# Designing a minibinder for bacterial arsenate reductase

The target is a bacterial arsenate reductase.

Target sequence: MSTNTLTIWHNPRCSKSRQTLQIIEDSGAEPAIVKYLETPPNAAELKAALSKLGISARDLLRKGEEEYKTLNLANADLSEDALIDAMVAHPKLIERPVVIKGDRAVLGRPPENVNELL

Starting binder: SREELKRELKRYIRRKYRKFVNEFPEMEREAERKVDQYFREFANKPAEEVILMVLEDIQDLFEELEKALAAR

All structures and binding effects described here are computed, not measured.

## The third helix and the target's Arg13 to Ser15

The first design changes binder Glu56 to Tyr and Gln59 to His. Glu56 hydrogen-bonds to the target's Asn11, lies against Arg13 and Cys14, and forms salt bridges with Arg62 and Arg96; Gln59 hydrogen-bonds to the target's Gly64 backbone. The pair is predicted to weaken the interaction greatly. No reliable pose emerges, perhaps because tyrosine brings bulk without the charge that pairs with arginine.

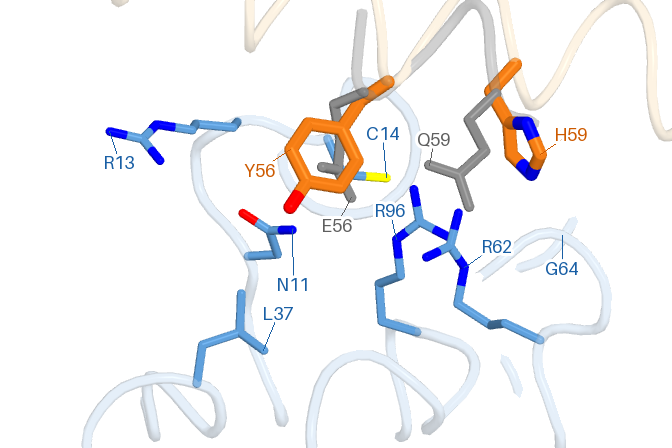
Glu56 to Tyr and Gln59 to His near target Asn11, Arg62, Gly64 and Arg96, with old side chains gray, new ones orange and target residues blue. Dashes in these pictures mark polar contacts in a single prediction; the text follows the consensus of the predictions, so the two can differ.

Next come Glu49 to Trp and Asp57 to Phe. Glu49 forms a salt bridge with the target's Arg13, while Asp57 nestles against its Ser15, hydrogen-bonding to side chain and backbone. This binder is expected to stick far worse than the best design so far. Its placement is uncertain, and large aromatics probably cannot replace these polar contacts.

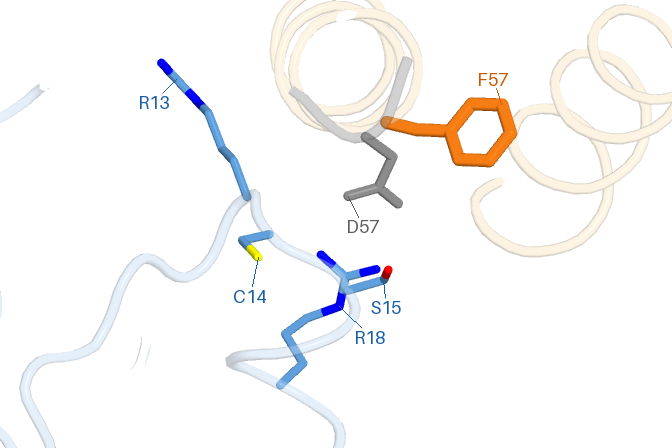
Asp57 to Phe, overlaid on the earlier pose, near target Ser15 and Arg18.

Another design combines Leu52 to Met, Glu56 to Leu and Asp60 to Glu. Leu52 rests on the target's Arg13, and Asp60 pairs with its Arg62, Arg96 and Arg109, close to the like-charged Glu95. In the model, this binder greatly underperforms the best design so far. It finds no convincing pose, plausibly because Glu56's salt bridges are again forfeited.

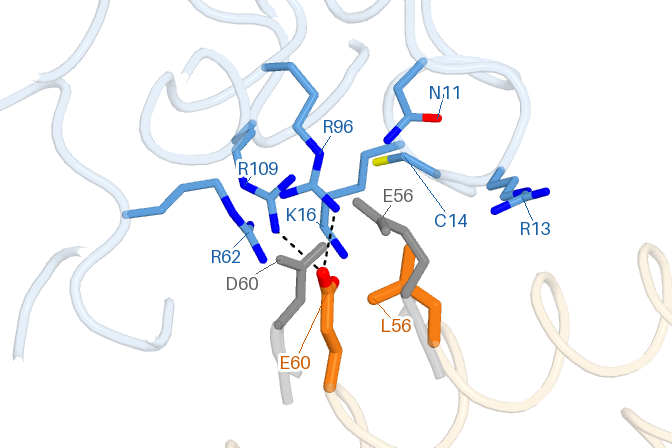
Glu56 to Leu and Asp60 to Glu near target Arg62, Arg96 and Arg109.

Glu49 to Asp, Leu52 to Lys and Asp57 to Arg alter the binder's contacts with Arg13 and Ser15. The computed bond with the target is much weaker. The pose is unresolved; added positive charges may be repelled by this arginine-rich surface.

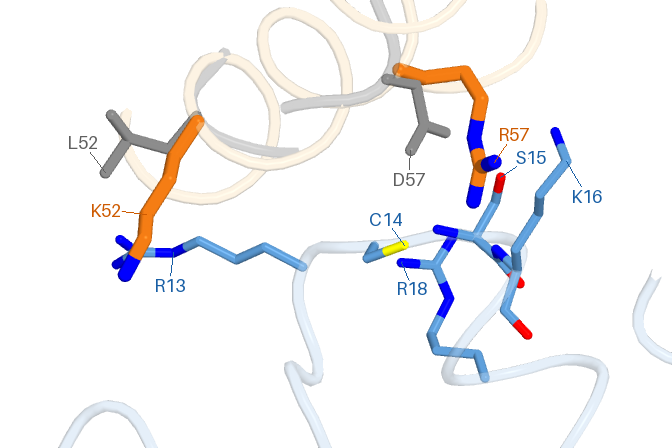
Asp57 to Arg and Leu52 to Lys, overlaid on the earlier pose, near target Arg13 and Ser15.

## Along the helix from Arg13 to the target's Gly64 loop

Phe42 to Gln, Met53 to Asp and Gln59 to Glu replace a loop residue grazing the target's Arg18, a side chain lying against Arg13, and the Gly64 hydrogen bond. Together they sharply weaken the predicted interaction. Asp53 gains a salt bridge with Arg13, but Gln42 makes no lasting contact and Glu59 approaches the target's negative Glu65. Packing also loosens at Ser15 and Gly64, and these costs apparently outweigh the gain.

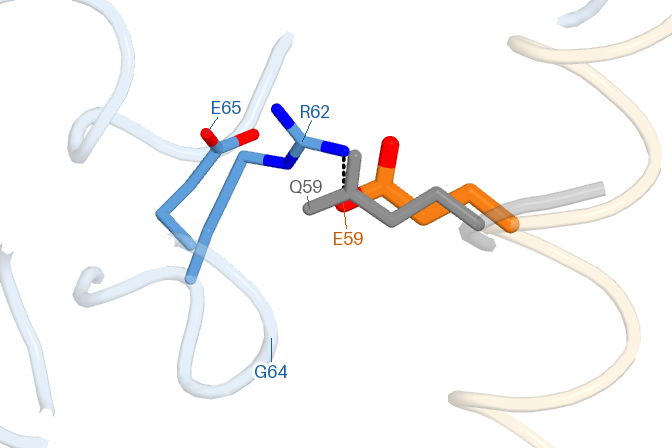
Gln59 to Glu near target Arg62, Gly64 and Glu65.

The following design has Gln59 to Met, Asp60 to Asn and Glu63 to Trp. Like Gln59, binder Glu63 hydrogen-bonds to the Gly64 backbone; it also lies against that residue, near the target's Glu95. This binder is predicted to stick much worse. Trp63 rests on the target's Lys63 and Gly64, Met59 loses contact, and Asn60 only hydrogen-bonds to Arg62. Losing Asp60's salt bridges is a likely cost.

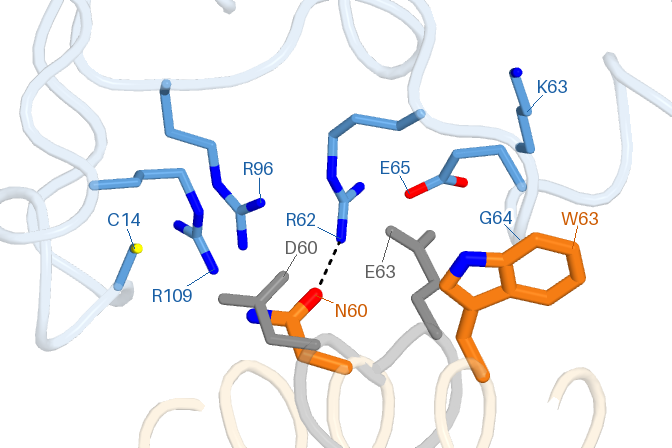
Asp60 to Asn and Glu63 to Trp near target Arg62, Lys63, Gly64 and Arg96.

Leu52 to Thr and Asp57 to Met revisit the binder residues touching Arg13 and Ser15. Carrying them, the binder falls far short of the best design so far in modelled binding. No dependable pose appears, possibly because methionine cannot reproduce aspartate's hydrogen bonds.

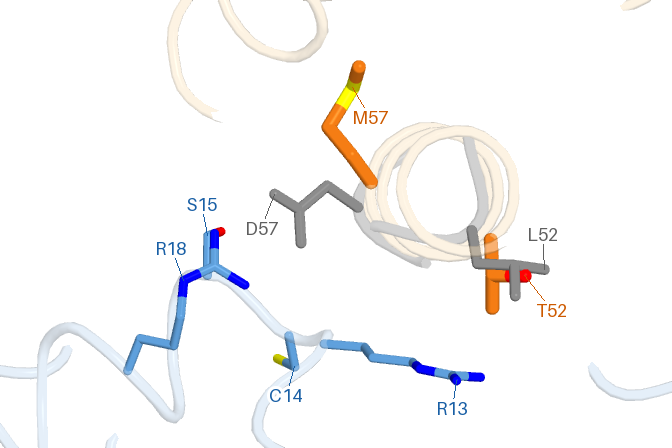
Asp57 to Met and Leu52 to Thr near target Arg13 and Ser15.

Asp57 to Lys and Gln59 to Met replace the binder's hydrogen-bonding partners for Ser15 and Gly64. The predicted bond with the target is far weaker. Docking is again uncertain, suggesting that a long cation is a poor substitute for the compact acid beside Ser15.

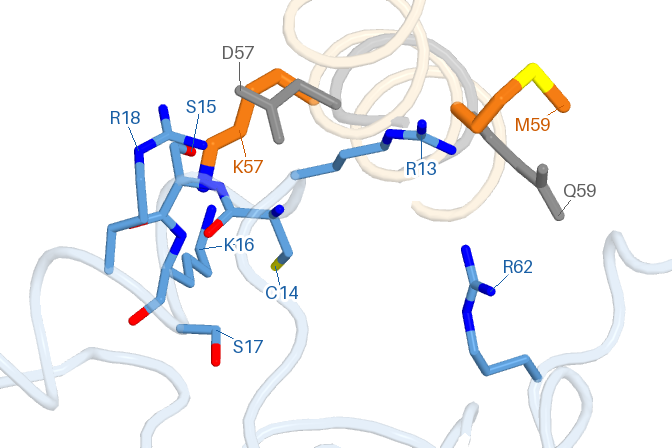
Asp57 to Lys and Gln59 to Met, overlaid on the earlier pose, near target Ser15 and Arg62.

The next design makes Lys34 to Leu, in the second helix, with Glu63 to Asp and Glu64 to Asp. Of these binder residues, only Glu63 steadily touches the target, at Gly64. The set is predicted to strengthen the interaction, and becomes the best design so far. Asp63 merely brushes Gly64, Leu34 and Asp64 make no lasting contact, and Gln59 now hydrogen-bonds to the target's Glu65 instead of Gly64. The shorter Asp63 may ease repulsion from Glu95, but no replacement can be credited individually.

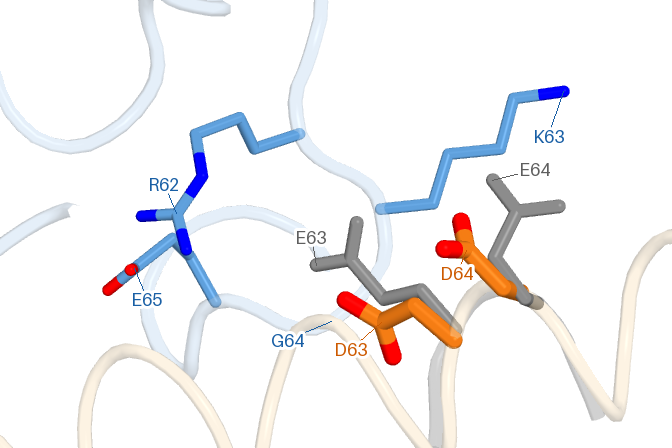
Glu63 to Asp and Glu64 to Asp near target Lys63, Gly64 and Glu65.

On that background, Gln59 to Asp and Asp60 to Glu alter the contacts with Glu65 and the arginine cluster. This binder is expected to stick far worse than the best design so far. Asp59 loses contact, and Glu60 keeps Arg96 and Arg109 but not Arg62. Glu56 also loses Arg62, and Asp57 its packing on Ser15, suggesting that side-chain length matters alongside charge.

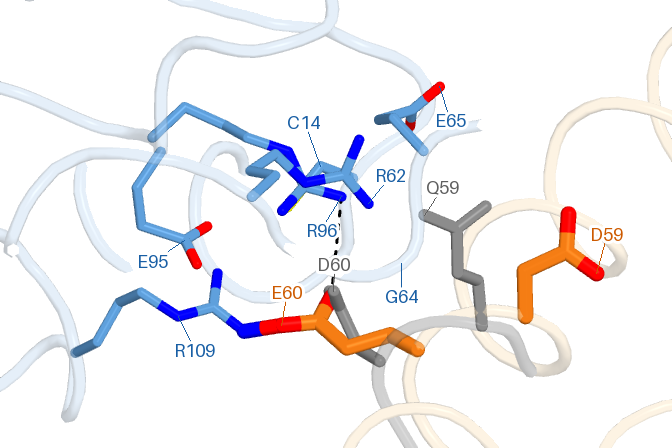
Asp60 to Glu and Gln59 to Asp near target Arg62, Glu65, Arg96 and Arg109.

Leu52 to Asn, Asp57 to Pro and Asp63 to Asn change binder residues touching Arg13, Ser15 and, faintly, Gly64. With these, the binder is computed to underperform by a wide margin. It has no trustworthy pose; proline removes the carboxylate serving Ser15 and may also kink the helix.

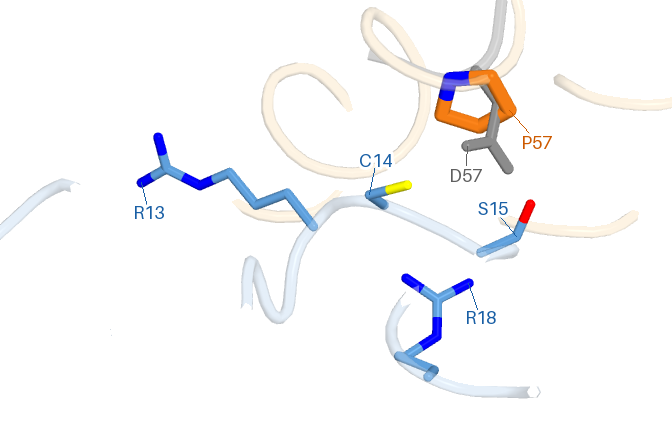
Asp57 to Pro, overlaid on the earlier pose, near target Cys14 and Ser15.

## The target's Arg18 and the neighboring contacts

Tyr38 to His and Lys45 to Val replace a second-helix residue that hydrogen-bonds to the target's Arg18 and a loop residue without steady contact. The predicted bond with the target is stronger than in the best design so far, and both replacements are carried forward. His38 only grazes Arg18 and Val45 makes no lasting contact, so their contacts do not explain the gain.

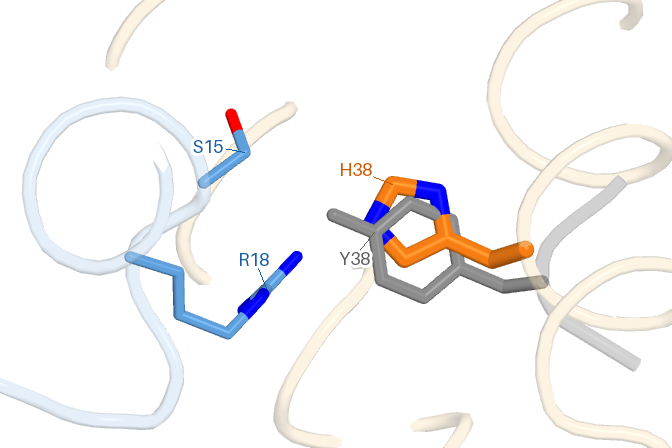
Tyr38 to His near target Ser15 and Arg18.

Leu52 to Trp, Met53 to Leu and Glu56 to Asp change binder residues that all lie against Arg13, with Glu56 also reaching Asn11, Cys14, Arg62 and Arg96. They are predicted to weaken the interaction severely. Trp52 and Leu53 still meet Arg13, but Asp56 retains only Arg96, while Glu49's salt bridge and Asp57's packing on Ser15 disappear. Aspartate seems too short for position 56.

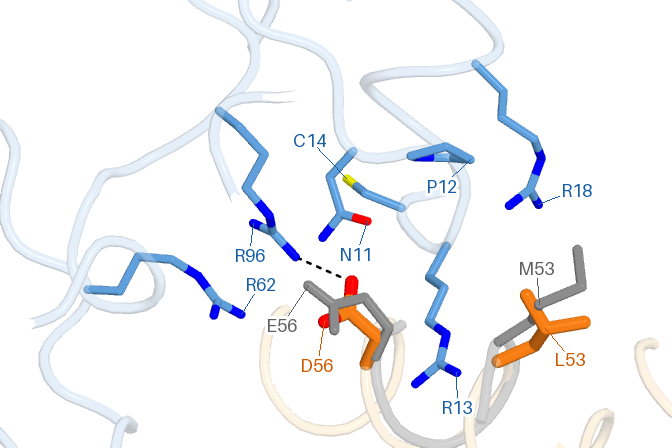
Glu56 to Asp and Met53 to Leu near target Asn11, Arg13, Arg62 and Arg96.

His38 to Arg, Leu52 to Glu and Gln59 to Glu affect the binder's contacts with Arg18, Arg13 and Glu65. This binder is modelled as sticking worse than the best design so far. Arg38 faces the like-charged Arg18, and Glu52 still rests on Arg13. Glu59 packs against Gly64, hydrogen-bonds to the Glu65 backbone and pairs with Arg62, which Asp60 loses. It also nears Glu65's charge, so repulsion may offset its new contacts.

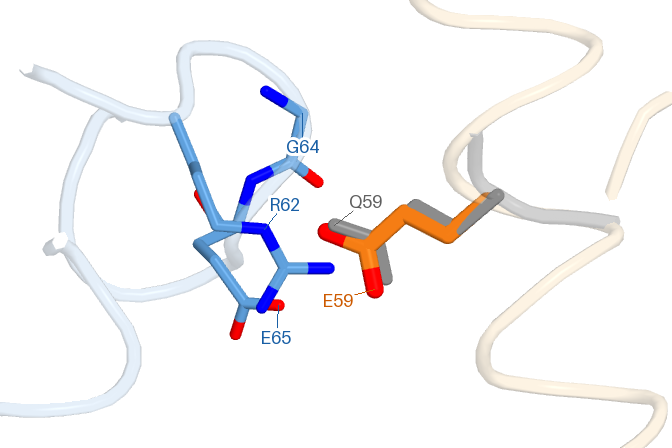
Gln59 to Glu near target Arg62, Gly64 and Glu65.

Glu49 to Val and Gln59 to His replace the binder's salt bridge to Arg13 and hydrogen bond to Glu65. The resulting binder underperforms the best design so far in predicted binding. His59 packs against Gly64 and hydrogen-bonds to its backbone, but Val49 makes no steady contact, so the missing salt bridge is a plausible cause.

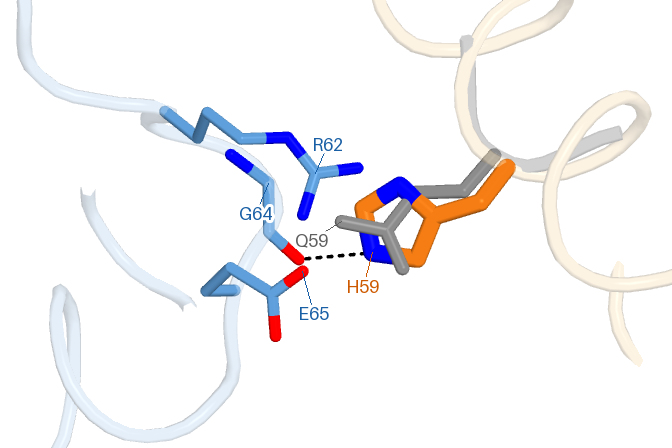
Gln59 to His near target Gly64 and Glu65.

His38 to Trp, Met53 to Leu and Gln59 to Trp change binder residues meeting Arg18, Arg13 and Glu65. The computed bond with the target is much weaker. No credible pose remains; the bulky tryptophans may crowd the interface.

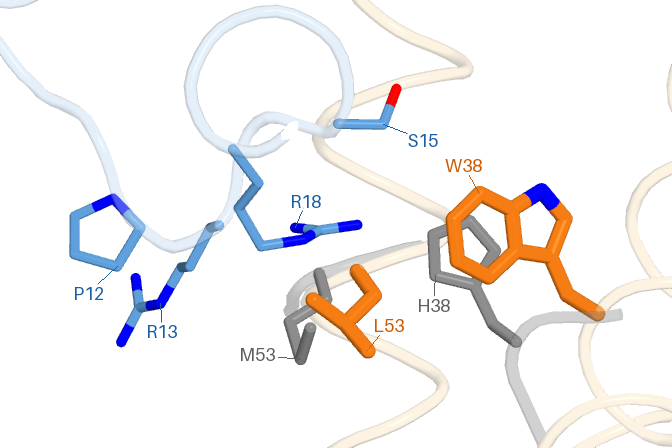
Met53 to Leu and His38 to Trp near target Arg13 and Arg18.

## What the target asks of a binder

The best design overall carries Lys34 to Leu, Tyr38 to His, Lys45 to Val, Glu63 to Asp and Glu64 to Asp. It is predicted to bind far better than the start, with a confidently modelled interface.

Final binder: SREELKRELKRYIRRKYRKFVNEFPEMEREAERLVDQHFREFANVPAEEVILMVLEDIQDLFDDLEKALAAR

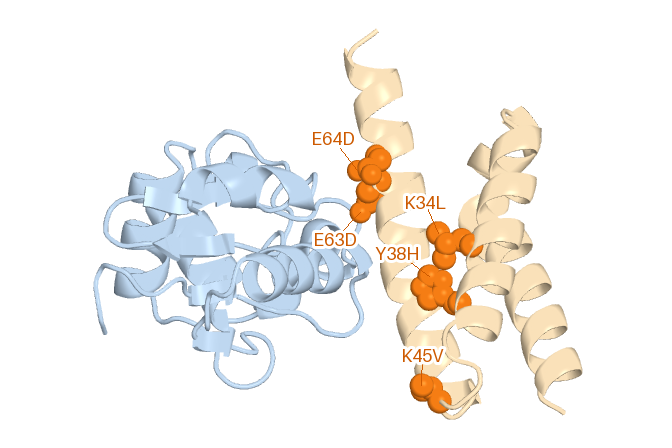
The final complex, with the target pale blue, the binder pale orange and side chains that differ from the start as orange spheres.

The predictions favor an acidic helix face with side chains of particular lengths. Binder Glu56 reaches the target's Asn11, Arg62 and Arg96, compact Asp57 hydrogen-bonds to Ser15, and Asp60 pairs with Arg62, Arg96 and Arg109. Binder Glu49 supplies a charge partner for Arg13, while Leu52 and Met53 give it nonpolar packing. Neutral, polar Gln59 suits the target's Glu65, and Phe42 rests on Arg18.

The predictions disfavor removing or resizing the central acids, adding positive charge near the target's arginines, and putting an acid at position 59. Because replacements come in groups, these preferences are inferences. The modelled gains come from changes at the margins that leave the central contacts intact.